# Fitting a minibinder to the loops of a Sinosporangium adhesin

The surface covered by this binder was a row of short loops and neighboring strands on an adhesin from Sinosporangium. Rich in glycine and threonine, it offered accessible backbone and small hydrophobic patches, with charged residues around the edge.

The target, possibly one domain of the full protein: MKRMALAGLAVGAGLLLTACEFDVNLGASEQEAKTYDLSADVTHLVVEAKVGDVVVNESDRKGVRVTETLQWRSSKPVTERPVDDKKLTLRYTCERAIVSDCGVHYKVEVPRGLNIRVDNGVGTVTLRNLSGEFTVVSGTGDIEGAGITSKRADAESGTGRVDLAFAGAPDEVTIKTGVGDASLRVPDSGYNVEGDSGLGEVTVQIKDDPASPRRLEVTAGTGEVEVLKS

The starting minibinder, 77 residues long: FEEFKKEMEELFEEFLKKIKKVKGEGASELLFEVENYQKNAKKLFKKYKDKIDEEKMKKYYKKFRSKFISKLREVLR

Backbone model:
Amino acid sequence: MKRMALAGLAVGAGLLLTACEFDVNLGASEQEAKTYDLSADVTHLVVEAKVGDVVVNESDRKGVRVTETLQWRSSKPVTERPVDDKKLTLRYTCERAIVSDCGVHYKVEVPRGLNIRVDNGVGTVTLRNLSGEFTVVSGTGDIEGAGITSKRADAESGTGRVDLAFAGAPDEVTIKTGVGDASLRVPDSGYNVEGDSGLGEVTVQIKDDPASPRRLEVTAGTGEVEVLKS
Amino acid sequence: FEEFKKEMEELFEEFLKKIKKVKGEGASELLFEVENYQKNAKKLFKKYKDKIDEEKMKKYYKKFRSKFISKLREVLR
Repeated sequence: MKRMALAGLAVGAGLLLTACEFDVNLGASEQEAKTYDLSADVTHLVVEAKVGDVVVNESDRKGVRVTETLQWRSSKPVTERPVDDKKLTLRYTCERAIVSDCGVHYKVEVPRGLNIRVDNGVGTVTLRNLSGEFTVVSGTGDIEGAGITSKRADAESGTGRVDLAFAGAPDEVTIKTGVGDASLRVPDSGYNVEGDSGLGEVTVQIKDDPASPRRLEVTAGTGEVEVLKS
Repeated sequence: FEEFKKEMEELFEEFLKKIKKVKGEGASELLFEVENYQKNAKKLFKKYKDKIDEEKMKKYYKKFRSKFISKLREVLR
């Protein structure tokens, strides 16, 4: 007579949520996240991460917001957020030096123009929309930045890709990677450009102007080097 | 050539052991180990440059590099 029952069709979406259940307890780690709103008048940010990812987002805001995601198996990391002379430092300690089980992921929302330093041991560093000067040093892991209007930037990774994309013409950029690719993208302007790779190809799409006060240096020990226009 | 490949693999395994030991120390310690690895890899290229075709060694090292990155990520997980 009448039609079929419609299949219980649409409910299959629940299977995507069960993907977390395949995180089979391989000596399961513990996790805790906490957010801090720091209204202090801060002009400098230092992030001292050992194991974990670091994300720094600039937006139109007044204070700094820090989200710390702690991961551990045996001992919980102890975090600190000292402020001294308008400098906010994010750092932590783990009980043991061999710390595959202990780390902190940082997500930091910053106001415009903050001076930023990130020292990261293992993990990815992601930068978005920064306008202040910054220095990023990573032991192993990728460094990725986009929407950058900073006038000075320095990024180095021991192993990993370093990829910075500028939305405004910088005055001085230095990018280095030991093992991995290095890529710089800047608005079309006049630059004194140097790209070098010990073992790999070098592609420079912007015109080199040795007289320009805007200096770009991109280096890889082994890997591809690109200096591209936006 | 087989001997060069064996020495490169041994160098990399030693590097992985060192990286694992210092992974929680921060960027400075890891950068130091990467620089030591690269210095020692360069020495191996010099050691074999008169015995093996340089293009062959470079070709091997380019393929080795993707294994390097993949294995390093695995050890640091």

The binder's second helix lay across target G121, G139, G158 and G178, while its third ran from target L199 past V179 to V122. All structures and binding outcomes here were computed, not measured. Each candidate was made from, and compared with, the best design so far, called the baseline.

## Helix 2 and the glycine loops

With L31Q/Q38L/K62Y, interaction with the target was predicted to be strongly disfavored. Binder L31 had rested on target G139, and binder Q38 had hydrogen-bonded to the backbone of target G178. Binder K62 had no stable partner. Leucine's side chain cannot make that hydrogen bond, but the candidate could not be placed reliably on the target, leaving the cause unresolved.

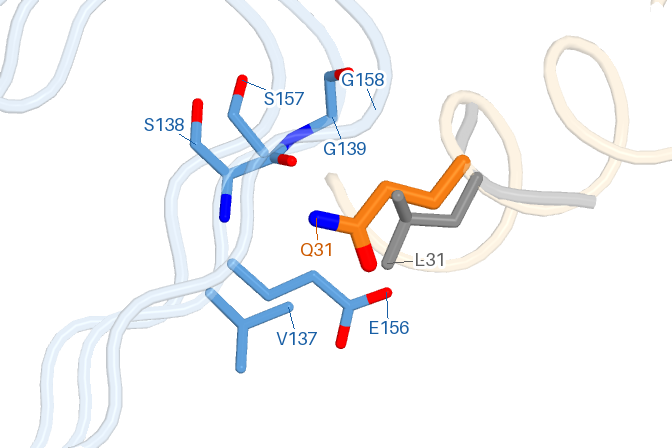
L31Q overlaid on the earlier pose, with the old side chain gray, the new one orange, and target residues including G139 and E156 blue. The close-ups each come from a single predicted structure, whose polar contacts are dashed; some don't hold up in repeat predictions, and the text doesn't count them.

The binder with Y37F was predicted to roughly match the baseline. Neither ring held a consistent target contact, so the hydroxyl seemed dispensable. Binder K23 lost its packing on target S100, and the edit was not kept.

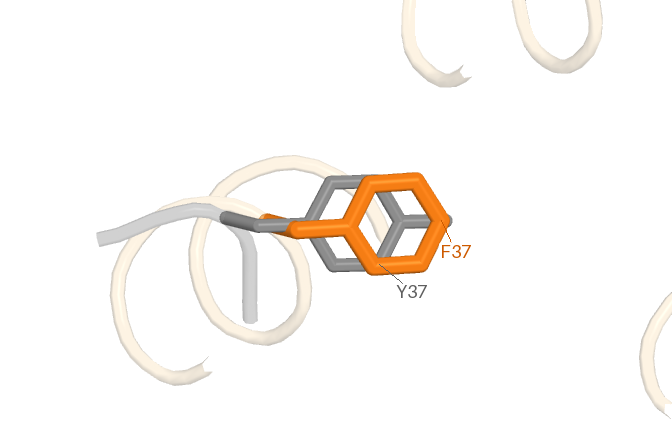
Y37F, with no target residue near enough to draw.

For F15H/L30Q, predicted binding was higher. Binder L30 had packed against target G121 and G139. Glutamine kept the G139 contact and added hydrogen bonds to target T140 and to the backbones of G121 and T140. An amide suits loops with accessible peptide groups, which plausibly explained the gain. Binder position 15 had no steady contact before or after, though an indirect contribution remained possible. Both edits entered the baseline.

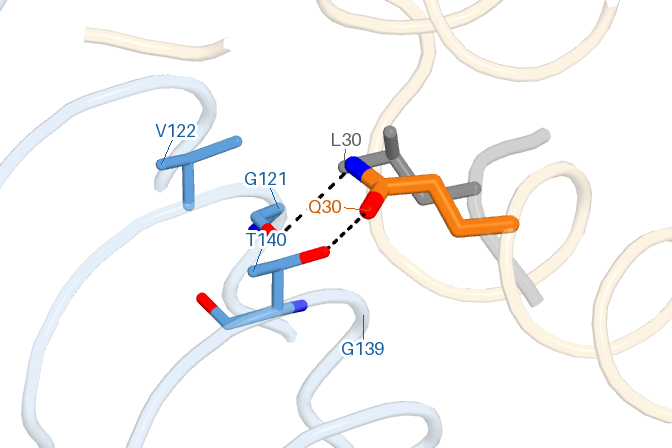
L30Q beside target G121, G139 and T140.

The short version for K21Y/G26R/A27K: much worse predicted binding. Binder A27 had sat against target V137 and S138, while binder K21 and G26 had grazed target I98 and G121, respectively. No dependable bound arrangement emerged. Long, charged side chains may have crowded the start of helix 2, or losing glycine may have strained the preceding loop.

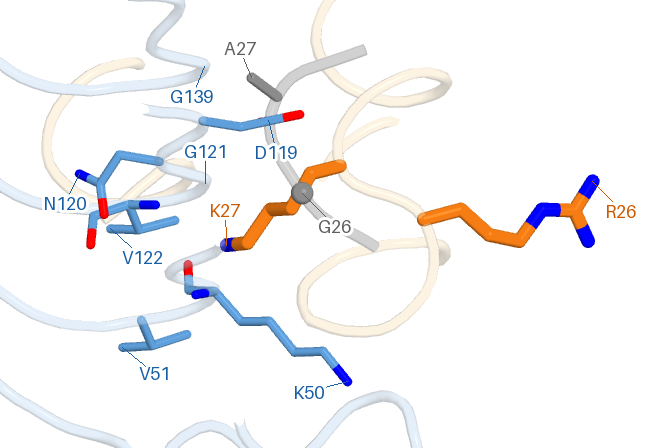
A27K and G26R overlaid on the earlier pose, near target D119, N120 and G121.

## Around the target's V179 loop

Under Q38S, the modelled interaction was essentially unaffected. Serine kept glutamine's hydrogen bond to the backbone of target G178 while giving up its packing there, suggesting that this packing mattered little in this baseline. Q38 stayed.

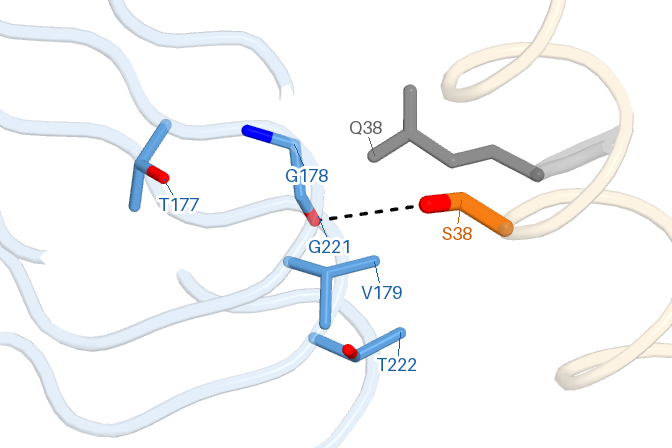
Q38S near target G178 and V179.

The Q38S/I69R candidate was predicted to fall far below the baseline. Binder I69 had packed on target V179, whereas arginine only brushed target D142, G160 and R161. Binder S38 also lacked the backbone hydrogen bond. Since Q38S alone was tolerated, I69R or the pairing seemed responsible: in this setting, hydrophobic contact was surrendered without a salt bridge in return.

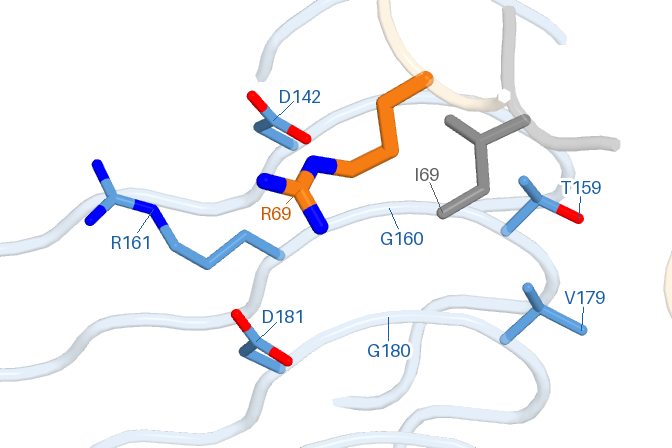
I69R among target D142, R161 and V179.

For Q38S/Y61F, computed binding was lower. Binder S38 held its hydrogen bond, but the ring at binder position 61 lost target T222 and kept only L199. Binder F68 also came off target T159. Given the neutral result for serine alone, tyrosine's hydroxyl probably helped seat helix 3.

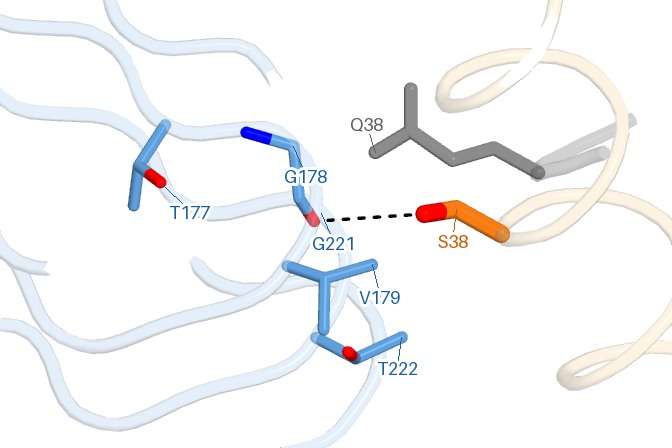
Q38S with target G178, V179 and T222.

The outlook for G24I/V34N/R65Q: binding was predicted to be far weaker. Binder V34 had covered target G158 and G178, binder R65 had lain against target V179, T222 and G223, and binder G24 had skimmed target K50 and A97. Burying a polar asparagine or shortening the arginine could have been costly, but without a reliable model of the complex, neither could be singled out.

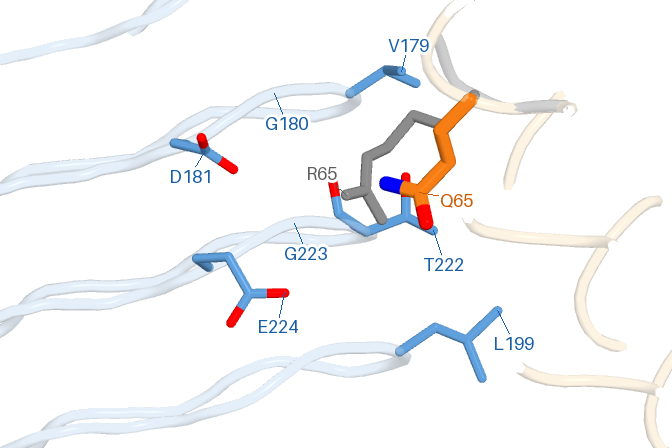
R65Q overlaid on the earlier pose, near target V179, D181 and T222.

## The target's middle loops and their acidic neighbors

With L31I/I69A, interaction was predicted to be disfavored. Binder position 31 still packed on target E156, but alanine at binder position 69 lost target V179 and scarcely reached T159. Binder E35 also came close to target E156. Lost packing and repulsion between the acids were both plausible costs.

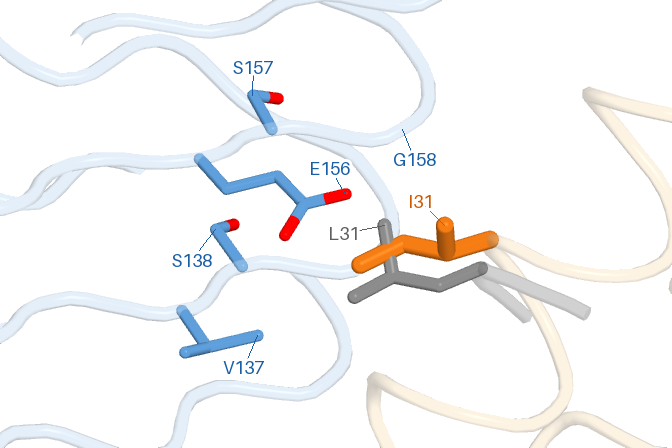
L31I beside target E156 and S157.

The binder with A27P/V34A/I69R was predicted to outbind the baseline, and all three edits were carried forward. Proline, often comfortable at the start of a helix, moved binder position 27 from target V137 and S138 to N120 and G121. Binder A34 kept target G158 but released G178. Binder R69 traded target V179 for a salt bridge with D142 and packing on R161.

Helix 1 joined in: binder H15 hydrogen-bonded to target T159, and binder I19 packed on target T140 and T159. Meanwhile, binder Q30 and Q38 lost their bonds to the target backbone. The contrast with Q38S/I69R suggested that a shift in seating let arginine reach its partner.

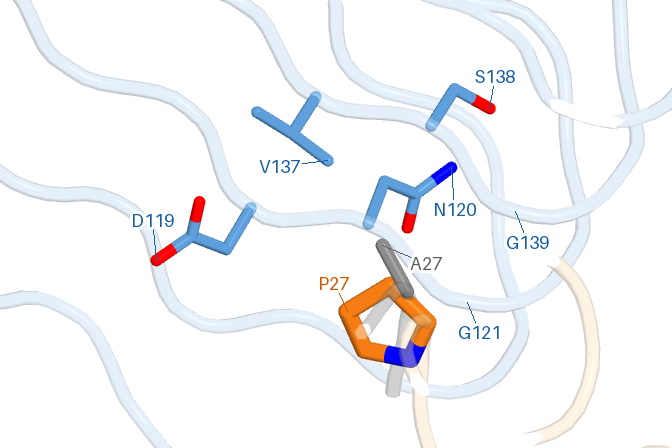
A27P near target N120, G121 and V137.

For H15Q/L31Y, expected binding was much lower. Binder Q15 lost histidine's hydrogen bond to target T159, and binder I19 and L72 left that threonine too. Position 31 moved from target G139 and E156 to S157 and G158. Either the lost bond or the bulky tyrosine could have unsettled this patch, and new contacts elsewhere did not compensate.

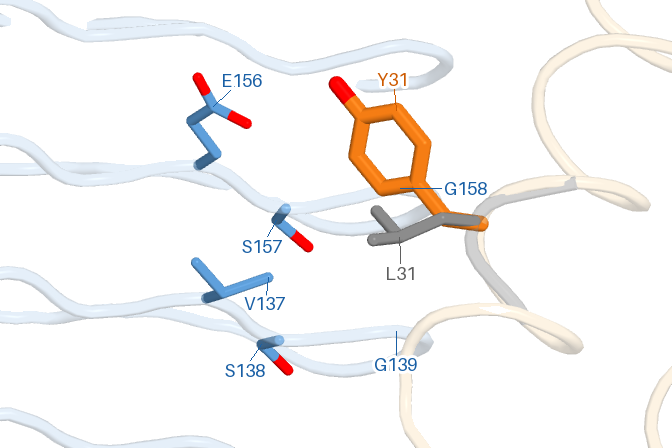
L31Y with target G139, E156, S157 and G158.

## The edge at target L199

In short, K58F meant worse predicted binding. Lysine had only grazed target L199, while phenylalanine packed on L199 and G200. Elsewhere, however, binder R65 lost its salt bridge to target E224, and binder I19 left target T159. The local gain may have come at the expense of the wider fit.

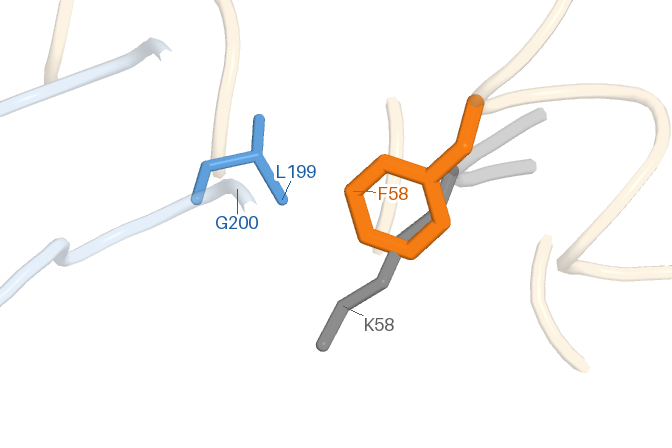
K58F beside target L199 and G200.

Under F45Y/K58Q, the computed interaction was heavily disfavored. Either ring at binder position 45 packed on target L199, but binder Q58 lost lysine's faint contact there. Binder K42 also left L199, and binder R65 left target G223. These modest changes did not fully explain so large a drop.

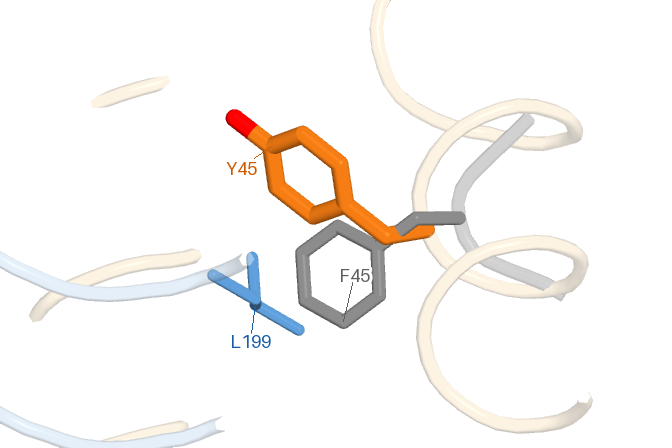
F45Y next to target L199.

## The end of helix 1 and the target's outer loops

The K23A/G24E/R69Y candidate was predicted to underperform the baseline by a wide margin. Alanine lost most of binder K23's packing on target V51 and V122, and binder E24, like glycine, made only glancing contacts. Binder Y69 settled on target G180, giving up the D142 salt bridge, which binder R73 took over. Losing either long, basic side chain could have contributed.

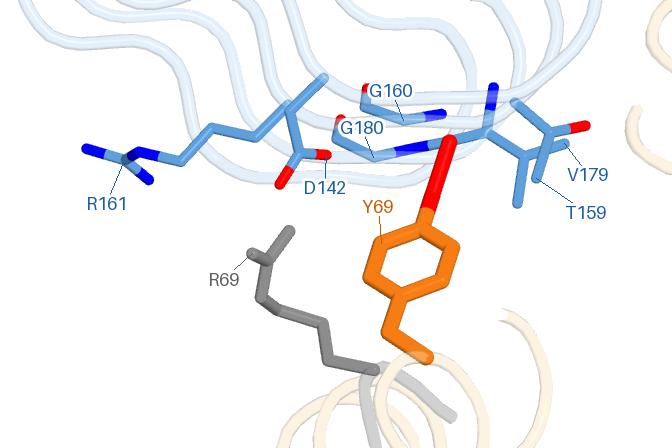
R69Y among target D142, R161 and G180.

For G24Q/R77Q, predicted binding held about steady. Where glycine had brushed target K50 and V51, binder Q24 hydrogen-bonded to the backbones of target S100 and C102. Binder position 77 remained without a stable partner, and binder I19 lost target T159. Peripheral hydrogen bonds may have gained little over bonds to water. Neither edit was kept.

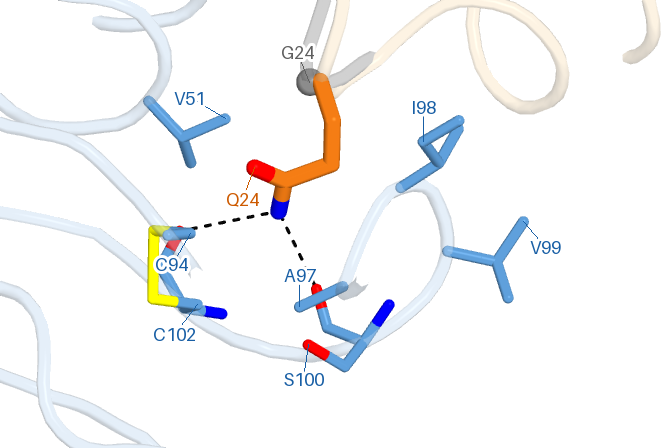
G24Q near target S100 and C102.

## Between target V179 and T222

The short version for A41I: better predicted binding. Alanine had hardly reached target L199 and T222, whereas isoleucine packed on V179 and T222, probably filling spare room with hydrophobic bulk. Binder P27, Q30 and Q38 gained packing on target D119, G121 and T222, respectively, although binder I19 and K23 lost some of theirs. The edit joined the baseline.

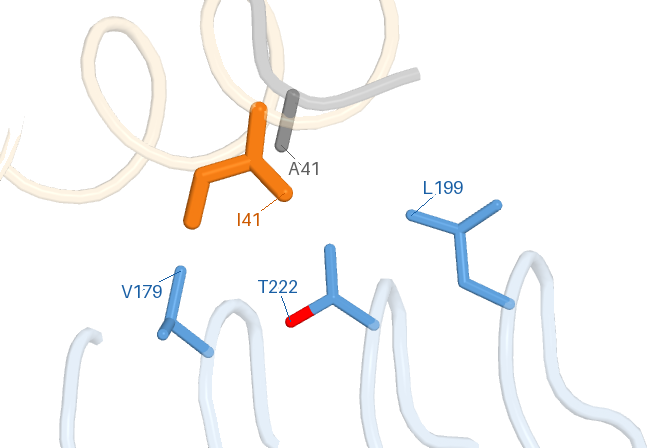
A41I with target V179, L199 and T222.

With Q38S/R73K, interaction was expected to be disfavored. Binder K73 preserved arginine's salt bridge to target D142, but serine only skimmed target G178, G221 and T222, where binder Q38 had packed. Binder Q30 also lost target G121 and V122. Glutamine's reach may have mattered more in this baseline than when Q38S was tried alone, though R73K could have shared the cost.

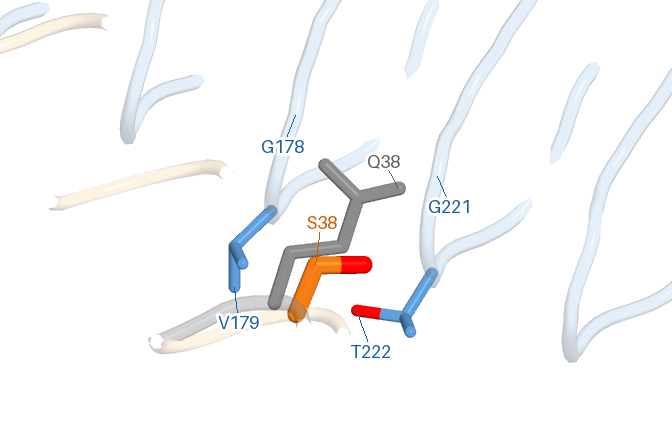
Q38S near target G178, G221 and T222.

## What this surface wants from a binder

The best design carried F15H/A27P/L30Q/V34A/A41I/I69R. It was predicted to bind far better than the start, with a confidently modelled interface.

Its sequence: FEEFKKEMEELFEEHLKKIKKVKGEGPSEQLFEAENYQKNIKKLFKKYKDKIDEEKMKKYYKKFRSKFRSKLREVLR

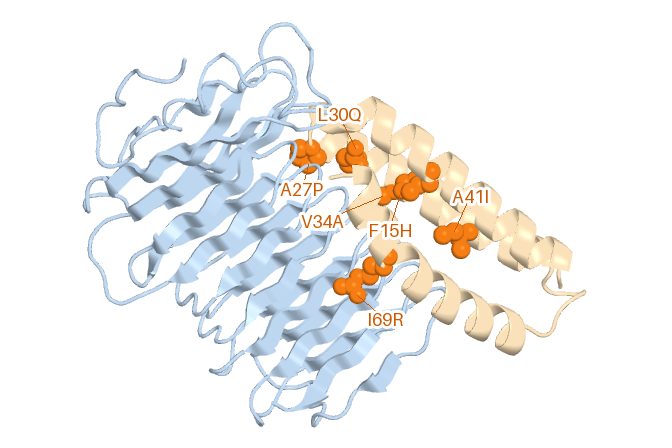
The final complex, with the target pale blue, the binder pale orange, and side chains that differ from the start as orange spheres.

On binder helix 2, the predictions favored a glutamine at 30 to hydrogen-bond with target T140, compact P27 and A34 against the glycine loops, and a branched hydrophobic residue at 41 against target V179 and T222. Of these, only A41I was tested alone. Binder L31 and Q38 supplied further packing.

On helix 3, they favored tyrosine at 61 to hydrogen-bond with target T222, and arginines facing acids: binder R65 with target D181 and E224, and binder R69 and R73 with target D142. Binder L72 and L76, never edited, covered the patch around target T140.

The predictions argued against an aromatic at binder position 58, and against combinations that put long, charged residues at 26 and 27, placed tyrosine at 31, or removed R65 or R69. They also favored judging each edit in context, since I69R appeared in both a large predicted loss and a predicted gain.